# Nanobody changes at the surface of an archaeal ArsR regulator

The target is an ArsR family transcriptional regulator from a Candidatus Bathyarchaeota archaeon, possibly just one domain of it.

Target sequence: MSVKTWKFQPLQMVIIEFLEKKGSLTDIELLEALKFSSLYKDLSFNELNKVLMRMEIGGLIFVSPLTKGRRLVQLNKK

The site is a helix with a neighboring strand, where exposed hydrophobic side chains lie among charged ones. The binder is a 115-residue nanobody.

Starting sequence: QVQLVESGGGLVQAGGSLRLSCAASGFTDGNYNLAWYRQAPGKEREWVAAIFRGRGGTKYADSVKGRFTISRDNAKNTVYLQMNSLKPEDTAVYYCYVALVREYWGQGTQVTVSA

The two are predicted to dock like this:
Amino acid sequence: MSVKTWKFQPLQMVIIEFLEKKGSLTDIELLEALKFSSLYKDLSFNELNKVLMRMEIGGLIFVSPLTKGRRLVQLNKK
Amino acid sequence: QVQLVESGGGLVQAGGSLRLSCAASGFTDGNYNLAWYRQAPGKEREWVAAIFRGRGGTKYADSVKGRFTISRDNAKNTVYLQMNSLKPEDTAVYYCYVALVREYWGQGTQVTVSA
Repeated sequence: MSVKTWKFQPLQMVIIEFLEKKGSLTDIELLEALKFSSLYKDLSFNELNKVLMRMEIGGLIFVSPLTKGRRLVQLNKK
Repeated sequence: QVQLVESGGGLVQAGGSLRLSCAASGFTDGNYNLAWYRQAPGKEREWVAAIFRGRGGTKYADSVKGRFTISRDNAKNTVYLQMNSLKPEDTAVYYCYVALVREYWGQGTQVTVSA
């Protein structure tokens, strides 16, 4: 969205912006960053994981295992 | 036109096996990521397994790891989900899913696991 509706950015676009700025984030760090905003303050881990899987299937991100069930989220560069 | 058609669903006893197929057509090169999702009555659609193009490998939801295997036959442009050690909790409509320019879903195939 480019004009008066820019405040309704899709969650996927916000995730991409965070990853562009930080390089990579763990799933916990990403959730915390998103929940800092009032728009996503009630976002659950379950909801985030659903979006991340959709993004990964779509080729936008790469999600890799880390320790203790944590996951690292990175942009999928070509 | 891009089309995804699932098959192989049915009624099976707990502990049994089924193999689902997702025939993909309309893709120009056949090299794409594909995922299986499932939806039980009254529940949200949930991810089950994915197979990634190239050397991307496979991923599984924790609830199906060790029991389900996703594989691809590029010659037939078909992705399979081998479901072993089936449980009543696996009862659902199973959908294949591809995201490219847009999202594509198959029509679904019913899997029913009786006790």

Numbering runs sequentially along each chain and follows no antibody scheme. All structures and outcomes here are computed, and none is measured. Each mutant is made from, and compared with, the best design so far, called the template. Changes are always in the binder.

## Ala99 to Val, Glu103 to Asp

The predicted effect of these CDR3 changes on binding is unfavorable. The pose shifts, and Val99 touches target Gly58 where alanine touched Ile57. Glu103's salt bridge to target Arg54 disappears, perhaps because aspartate is one carbon shorter. The template stays.

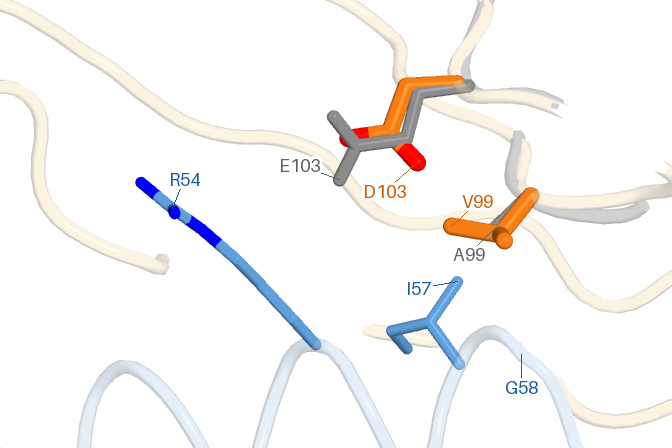
Ala99 to Val and Glu103 to Asp near target Arg54, Ile57 and Gly58, with old side chains gray, new ones orange and target residues blue. Throughout, dashed lines are the polar contacts of just the one model drawn; some don't hold up in repeat predictions, and the text doesn't count them.

## Phe52 to Leu, Lys59 to Gly

We'd expect this CDR2 mutant to bind far more weakly than the template. Phe52 normally rests against target Glu56, while Lys59 pairs with that residue's charge and hydrogen-bonds to the target's Val63 backbone. With the ring and the charge both gone, no reliable pose emerges.

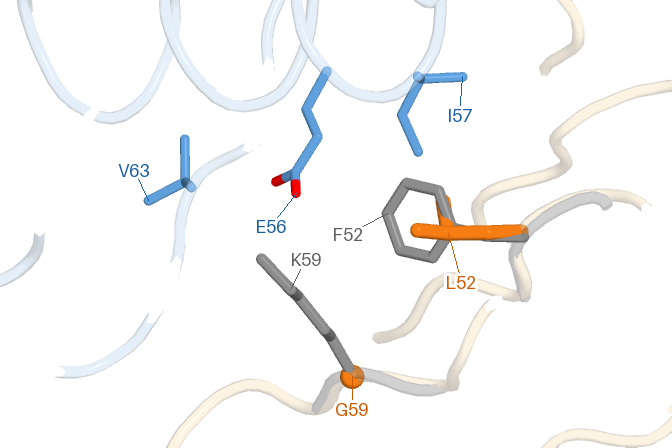
Phe52 to Leu and Lys59 to Gly, overlaid on the earlier pose, near target Glu56, Ile57 and Val63.

## Arg53 to Gly, Ala99 to Gly

Set against the template, this mutant is a much weaker binder in prediction. Arg53 in CDR2 has no lasting contact, but Ala99 touches target Ile57. Glycines remove that methyl group and may loosen both loops, which could explain why the binding position becomes uncertain.

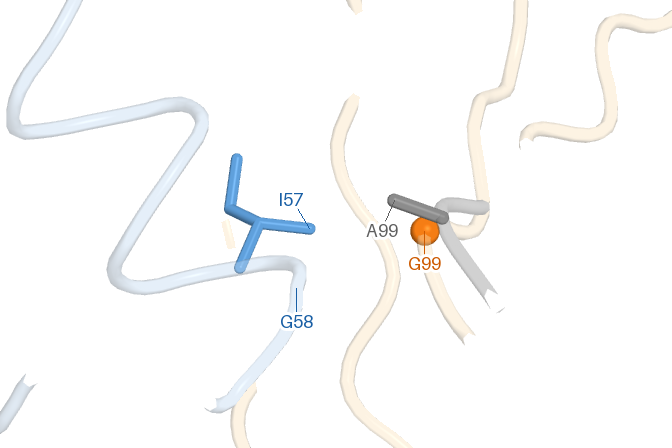
Ala99 to Gly near target Ile57 and Gly58.

## Asn33 to Met, Tyr97 to Gln

The computed binding outlook for this pair is strongly negative. Asn33 in CDR1 hydrogen-bonds to the backbone of target Ile57, and Tyr97 in CDR3 lies against target Arg54 and Ile57. Methionine lacks the amide and glutamine the broad ring. The mutant finds no convincing pose and is dropped.

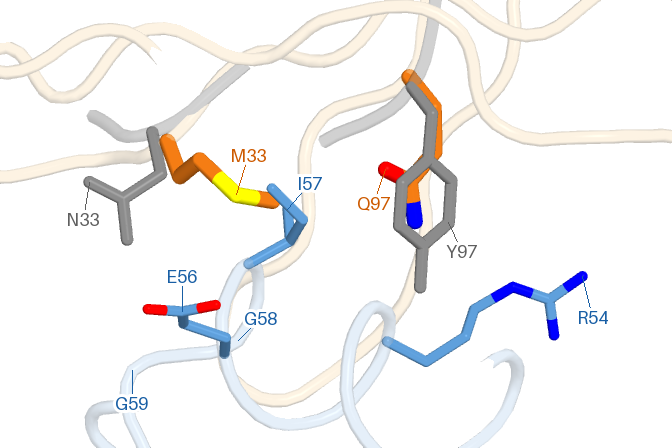
Asn33 to Met and Tyr97 to Gln, overlaid on the earlier pose, near target Arg54 and Glu56 to Gly59.

## Arg53 to Ile

The predicted effect of this change is stronger binding. Neither side chain holds a contact with the target, so contacts do not explain the gain. Shedding a positive charge near a lysine-rich target might help. Ile53 joins the template.

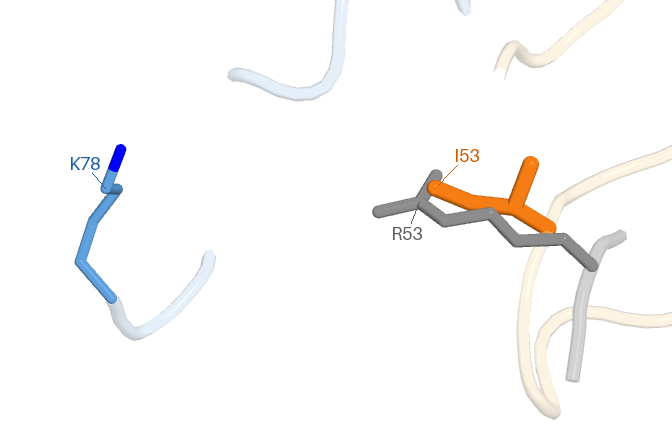
Arg53 to Ile with target Lys78.

## Asn33 to Phe, Tyr97 to Ala

Together these changes sharply decrease predicted affinity. In the new template, Asn33 hydrogen-bonds to the backbone of both target Glu56 and Ile57, which phenylalanine's ring cannot do. Alanine also removes the ring that Tyr97 lays on Ile57. No dependable pose remains, and either loss could be responsible.

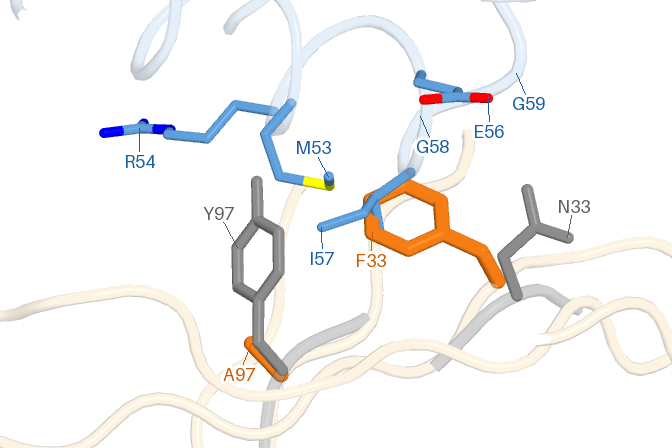
Asn33 to Phe and Tyr97 to Ala, overlaid on the earlier pose, near target Met53, Arg54 and Glu56 to Gly59.

## Leu100 to Arg, Val101 to Ile

The computed effect of these CDR3 changes on binding is about nil. Neither position engages the target before or after. Binder Tyr97 gains a hydrogen bond to target Arg54 without a clear benefit, and the template stays.

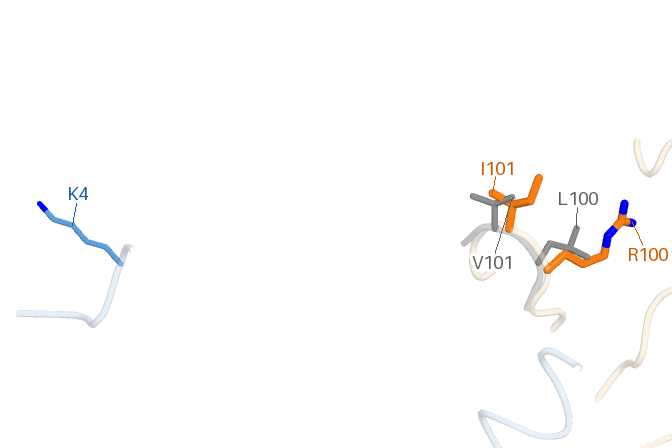
Leu100 to Arg and Val101 to Ile with target Lys4.

## Ala99 to Asn

We'd expect binding on par with the template's. Ala99 only grazes target Ile57 and Gly58, whereas asparagine sits against both and hydrogen-bonds to the target's Arg54 backbone. However, the pose shifts and binder Tyr37 loses contact with Ile57, possibly canceling the gain. The change is not adopted here.

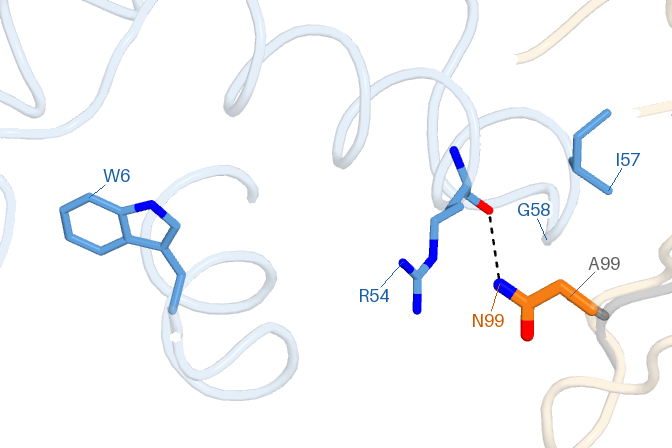
Ala99 to Asn near target Trp6, Arg54, Ile57 and Gly58.

## Ala35 to Leu, Tyr97 to Phe

This mutant is modeled as a far weaker binder than the template. Ala35 in CDR1 and Tyr97 both touch target Ile57, and the mutant cannot be placed reliably. Leucine may crowd a space suited to a methyl group, though the missing tyrosine hydroxyl could also matter.

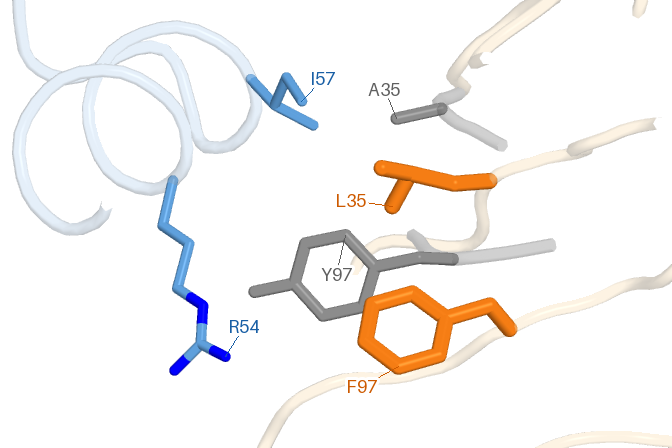
Ala35 to Leu and Tyr97 to Phe near target Arg54 and Ile57.

## Phe52 to Lys, Arg102 to Ile

The predicted outlook for binding is very unfavorable. Arg102 in CDR3 has no stable contact, while Phe52 rests on target Glu56. Lysine could in principle pair with that glutamate, yet no clear pose forms, suggesting that charge cannot replace the ring's packing.

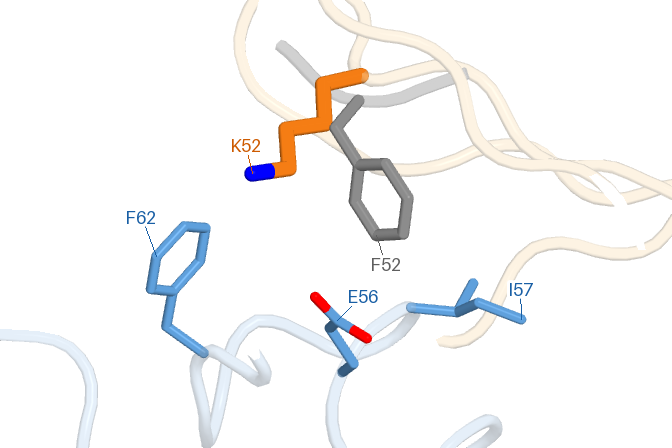
Phe52 to Lys, overlaid on the earlier pose, near target Glu56, Ile57 and Phe62.

## Ala99 to Asn, Val101 to Gly

Binding is expected to get stronger with this pair. Asn99 again bonds to the target's Arg54 backbone and touches Ile57 and Gly58, with a shifted pose and loss of binder Tyr37's contact. Since Asn99 alone is neutral, Gly101 appears to make the difference despite having no contact itself, perhaps by letting CDR3 bend more easily. Both enter the template.

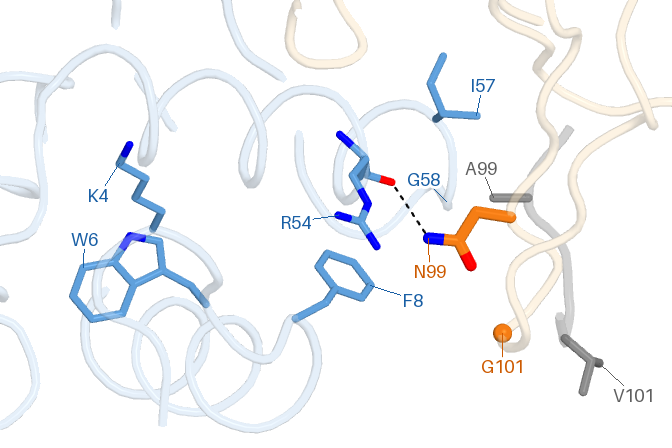
Ala99 to Asn and Val101 to Gly with target Lys4, Trp6, Phe8, Arg54, Ile57 and Gly58.

## Ala35 to Val, Phe52 to Lys

These changes greatly lower predicted affinity. Phe52 now covers target Ile57 as well as Glu56, and Ala35 also touches Ile57. Removing the ring while adding a branched side chain may spoil the fit around that isoleucine, and the pose is left unresolved.

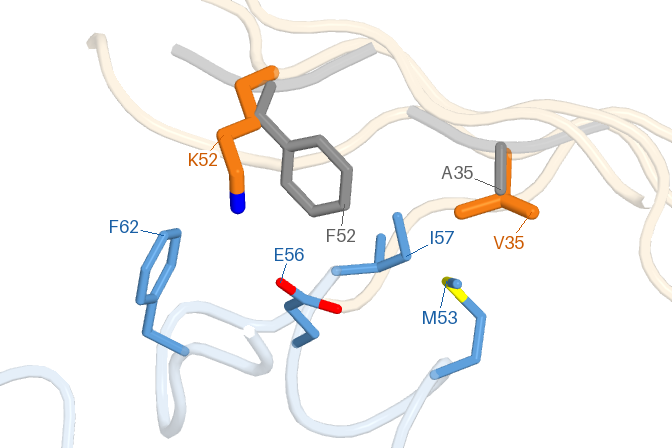
Ala35 to Val and Phe52 to Lys, overlaid on the earlier pose, near target Met53, Glu56, Ile57 and Phe62.

## Phe52 to Lys, Asn99 to Gln

The modeled effect on binding is highly unfavorable. Glutamine's extra carbon may misplace the amide that bonds to the target's Arg54 backbone. But this mutant lacks a credible pose, like the others carrying Lys52, so it says little about Gln99 itself.

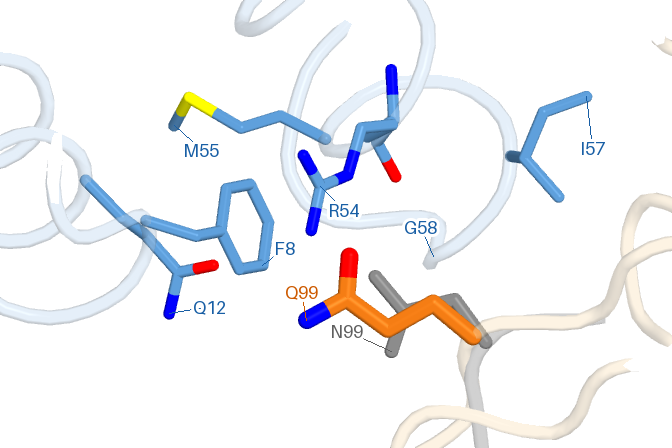
Asn99 to Gln, overlaid on the earlier pose, near target Phe8, Gln12, Arg54, Met55, Ile57 and Gly58.

## Asp29 to Ser, Gly57 to Ser

We'd expect this mutant to bind more strongly than the template. Neither position, in CDR1 and CDR2 respectively, contacts the target before or after. Binder Arg55 gains a salt bridge to target Glu56, while Asn33 loses its bond to that residue's backbone. The serines may act through loop shape, though neither can be credited alone. Both are carried forward.

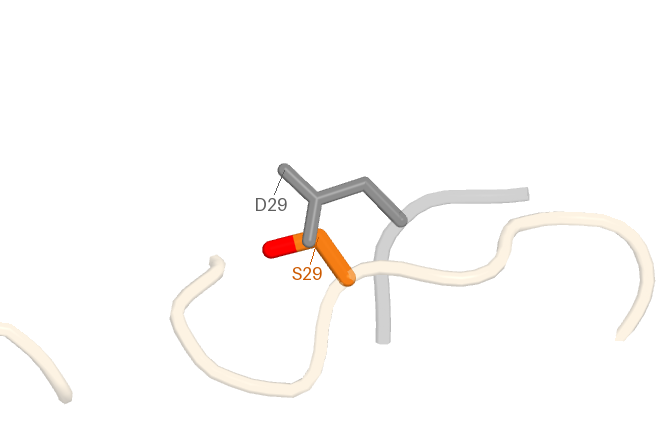
Asp29 to Ser, with no target residue close enough to draw.

## Ala50 to Arg, Tyr97 to Gln

Compared with the template, this is predicted to be a much poorer binder. Ala50 in CDR2 brushes target Met53 and Ile57, a hydrophobic spot that seems ill suited to a long, charged arginine. Tyr97's ring is also lost from target Arg54 and Ile57, and no settled pose appears.

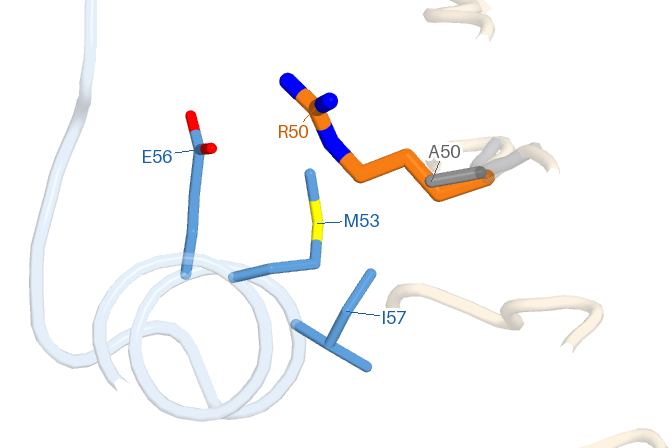
Ala50 to Arg, overlaid on the earlier pose, near target Met53, Glu56 and Ile57.

## Phe52 to Val

The modeled binding outlook for this single change is strongly negative. Valine keeps neither of the ring's contacts with target Glu56 and Ile57. The pose shifts: binder Asn33 and Ala35 stop packing against Ile57, and Arg55 loses its salt bridge. New contacts from binder Asn33, Trp47 and Asn99 to target Gly58, Ile57 and Gln12, respectively, do not compensate. The ring apparently holds its neighbors in register, so Phe52 stays.

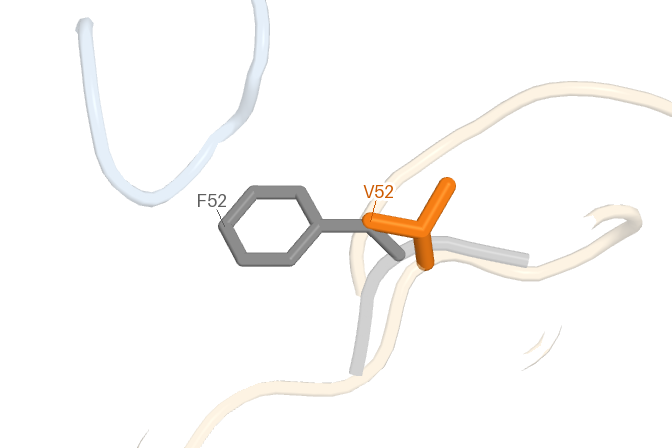
Phe52 to Val, with the old binder overlaid on the new pose and no target residue close enough to draw.

## Tyr32 to Phe

This CDR1 change is expected to make binding neither stronger nor weaker. Neither ring engages the target, so the hydroxyl seems dispensable. The template is unchanged.

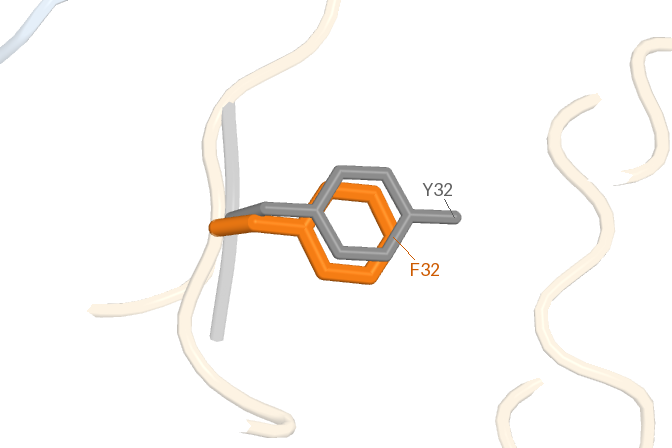
Tyr32 to Phe, with no target residue close enough to draw.

## Tyr32 to Phe, Leu34 to Met

These CDR1 changes leave predicted affinity about the same. Position 32 remains out of contact, and methionine gives up Leu34's faint touch on target Ile57. Binder Tyr37 regains contact with Ile57, to no evident advantage.

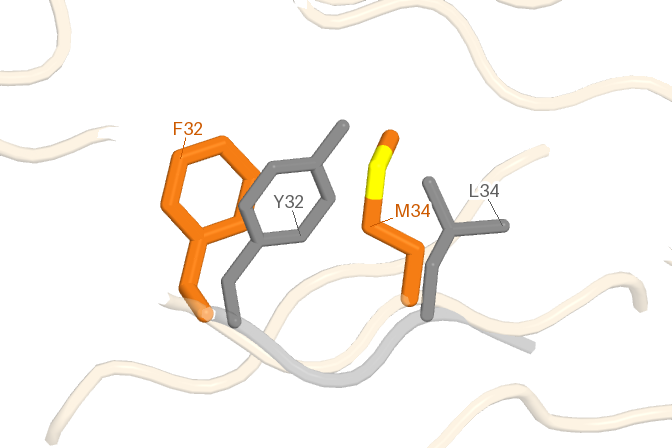
Tyr32 to Phe and Leu34 to Met, with no target residue close enough to draw.

## Leu34 to Met, Gly54 to Lys

The computed effect on binding is roughly neutral. Met34 skims target Ile57 as leucine does, and position 54 in CDR2 stays out of contact. Binder Tyr37 gains packing against Ile57 while Asn99 loses it, possibly an even trade. Neither change is kept.

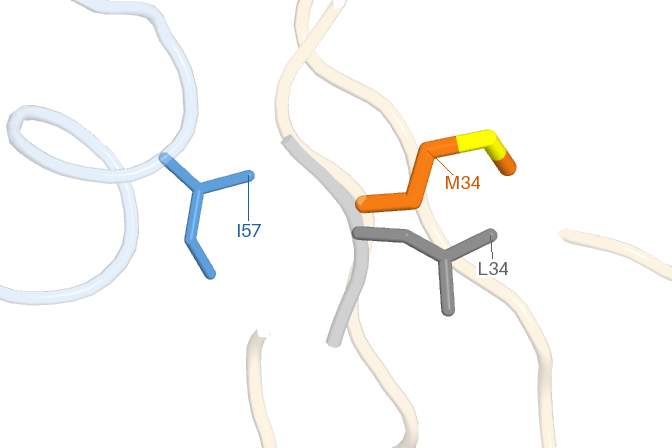
Leu34 to Met near target Ile57.

## The best design

The best design carries Asp29 to Ser, Arg53 to Ile, Gly57 to Ser, Ala99 to Asn and Val101 to Gly. It is predicted to bind far better than the start, with a confidently modeled interface. Of these five residues, only Asn99 contacts the target.

Final sequence: QVQLVESGGGLVQAGGSLRLSCAASGFTSGNYNLAWYRQAPGKEREWVAAIFIGRGSTKYADSVKGRFTISRDNAKNTVYLQMNSLKPEDTAVYYCYVNLGREYWGQGTQVTVSA

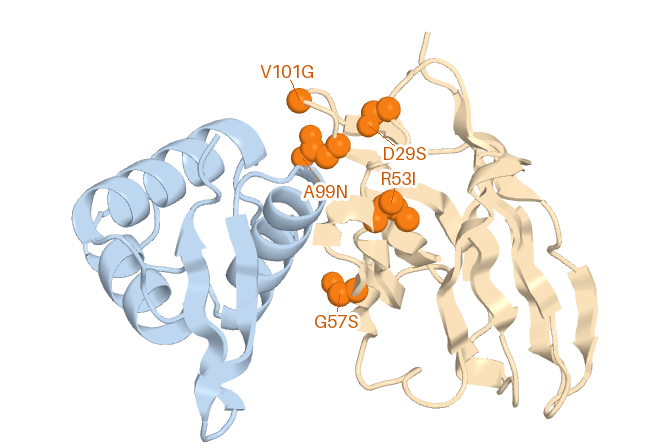
The final complex, with the target pale blue, the binder pale orange and side chains that differ from the start as orange spheres.

## What this target wants

The predictions favor enclosing target Ile57 with rings at binder positions 52 and 97, a small alanine at 35, and asparagines at 33 and 99 that hydrogen-bond to the target backbone. Phe52 has the most direct support, since the evidence for 33, 35 and 97 comes from paired changes. Asn99 shows a predicted benefit only alongside Gly101.

Around this center, the favored design lays Trp47 on target Met53 and matches charges: Arg55 and Lys59 to target Glu56, Glu103 to target Arg54, and Glu44 to target Lys50, despite the like charge of target Glu47 nearby.

The predictions disfavor smaller or charged residues at 52 and, less conclusively, bulk at 35 or 50, replacing Asn33 or Tyr97, and shortening Lys59 or Glu103. They favor preserving this core while varying loop positions outside direct contact, keeping in mind that an added contact does not by itself improve a design.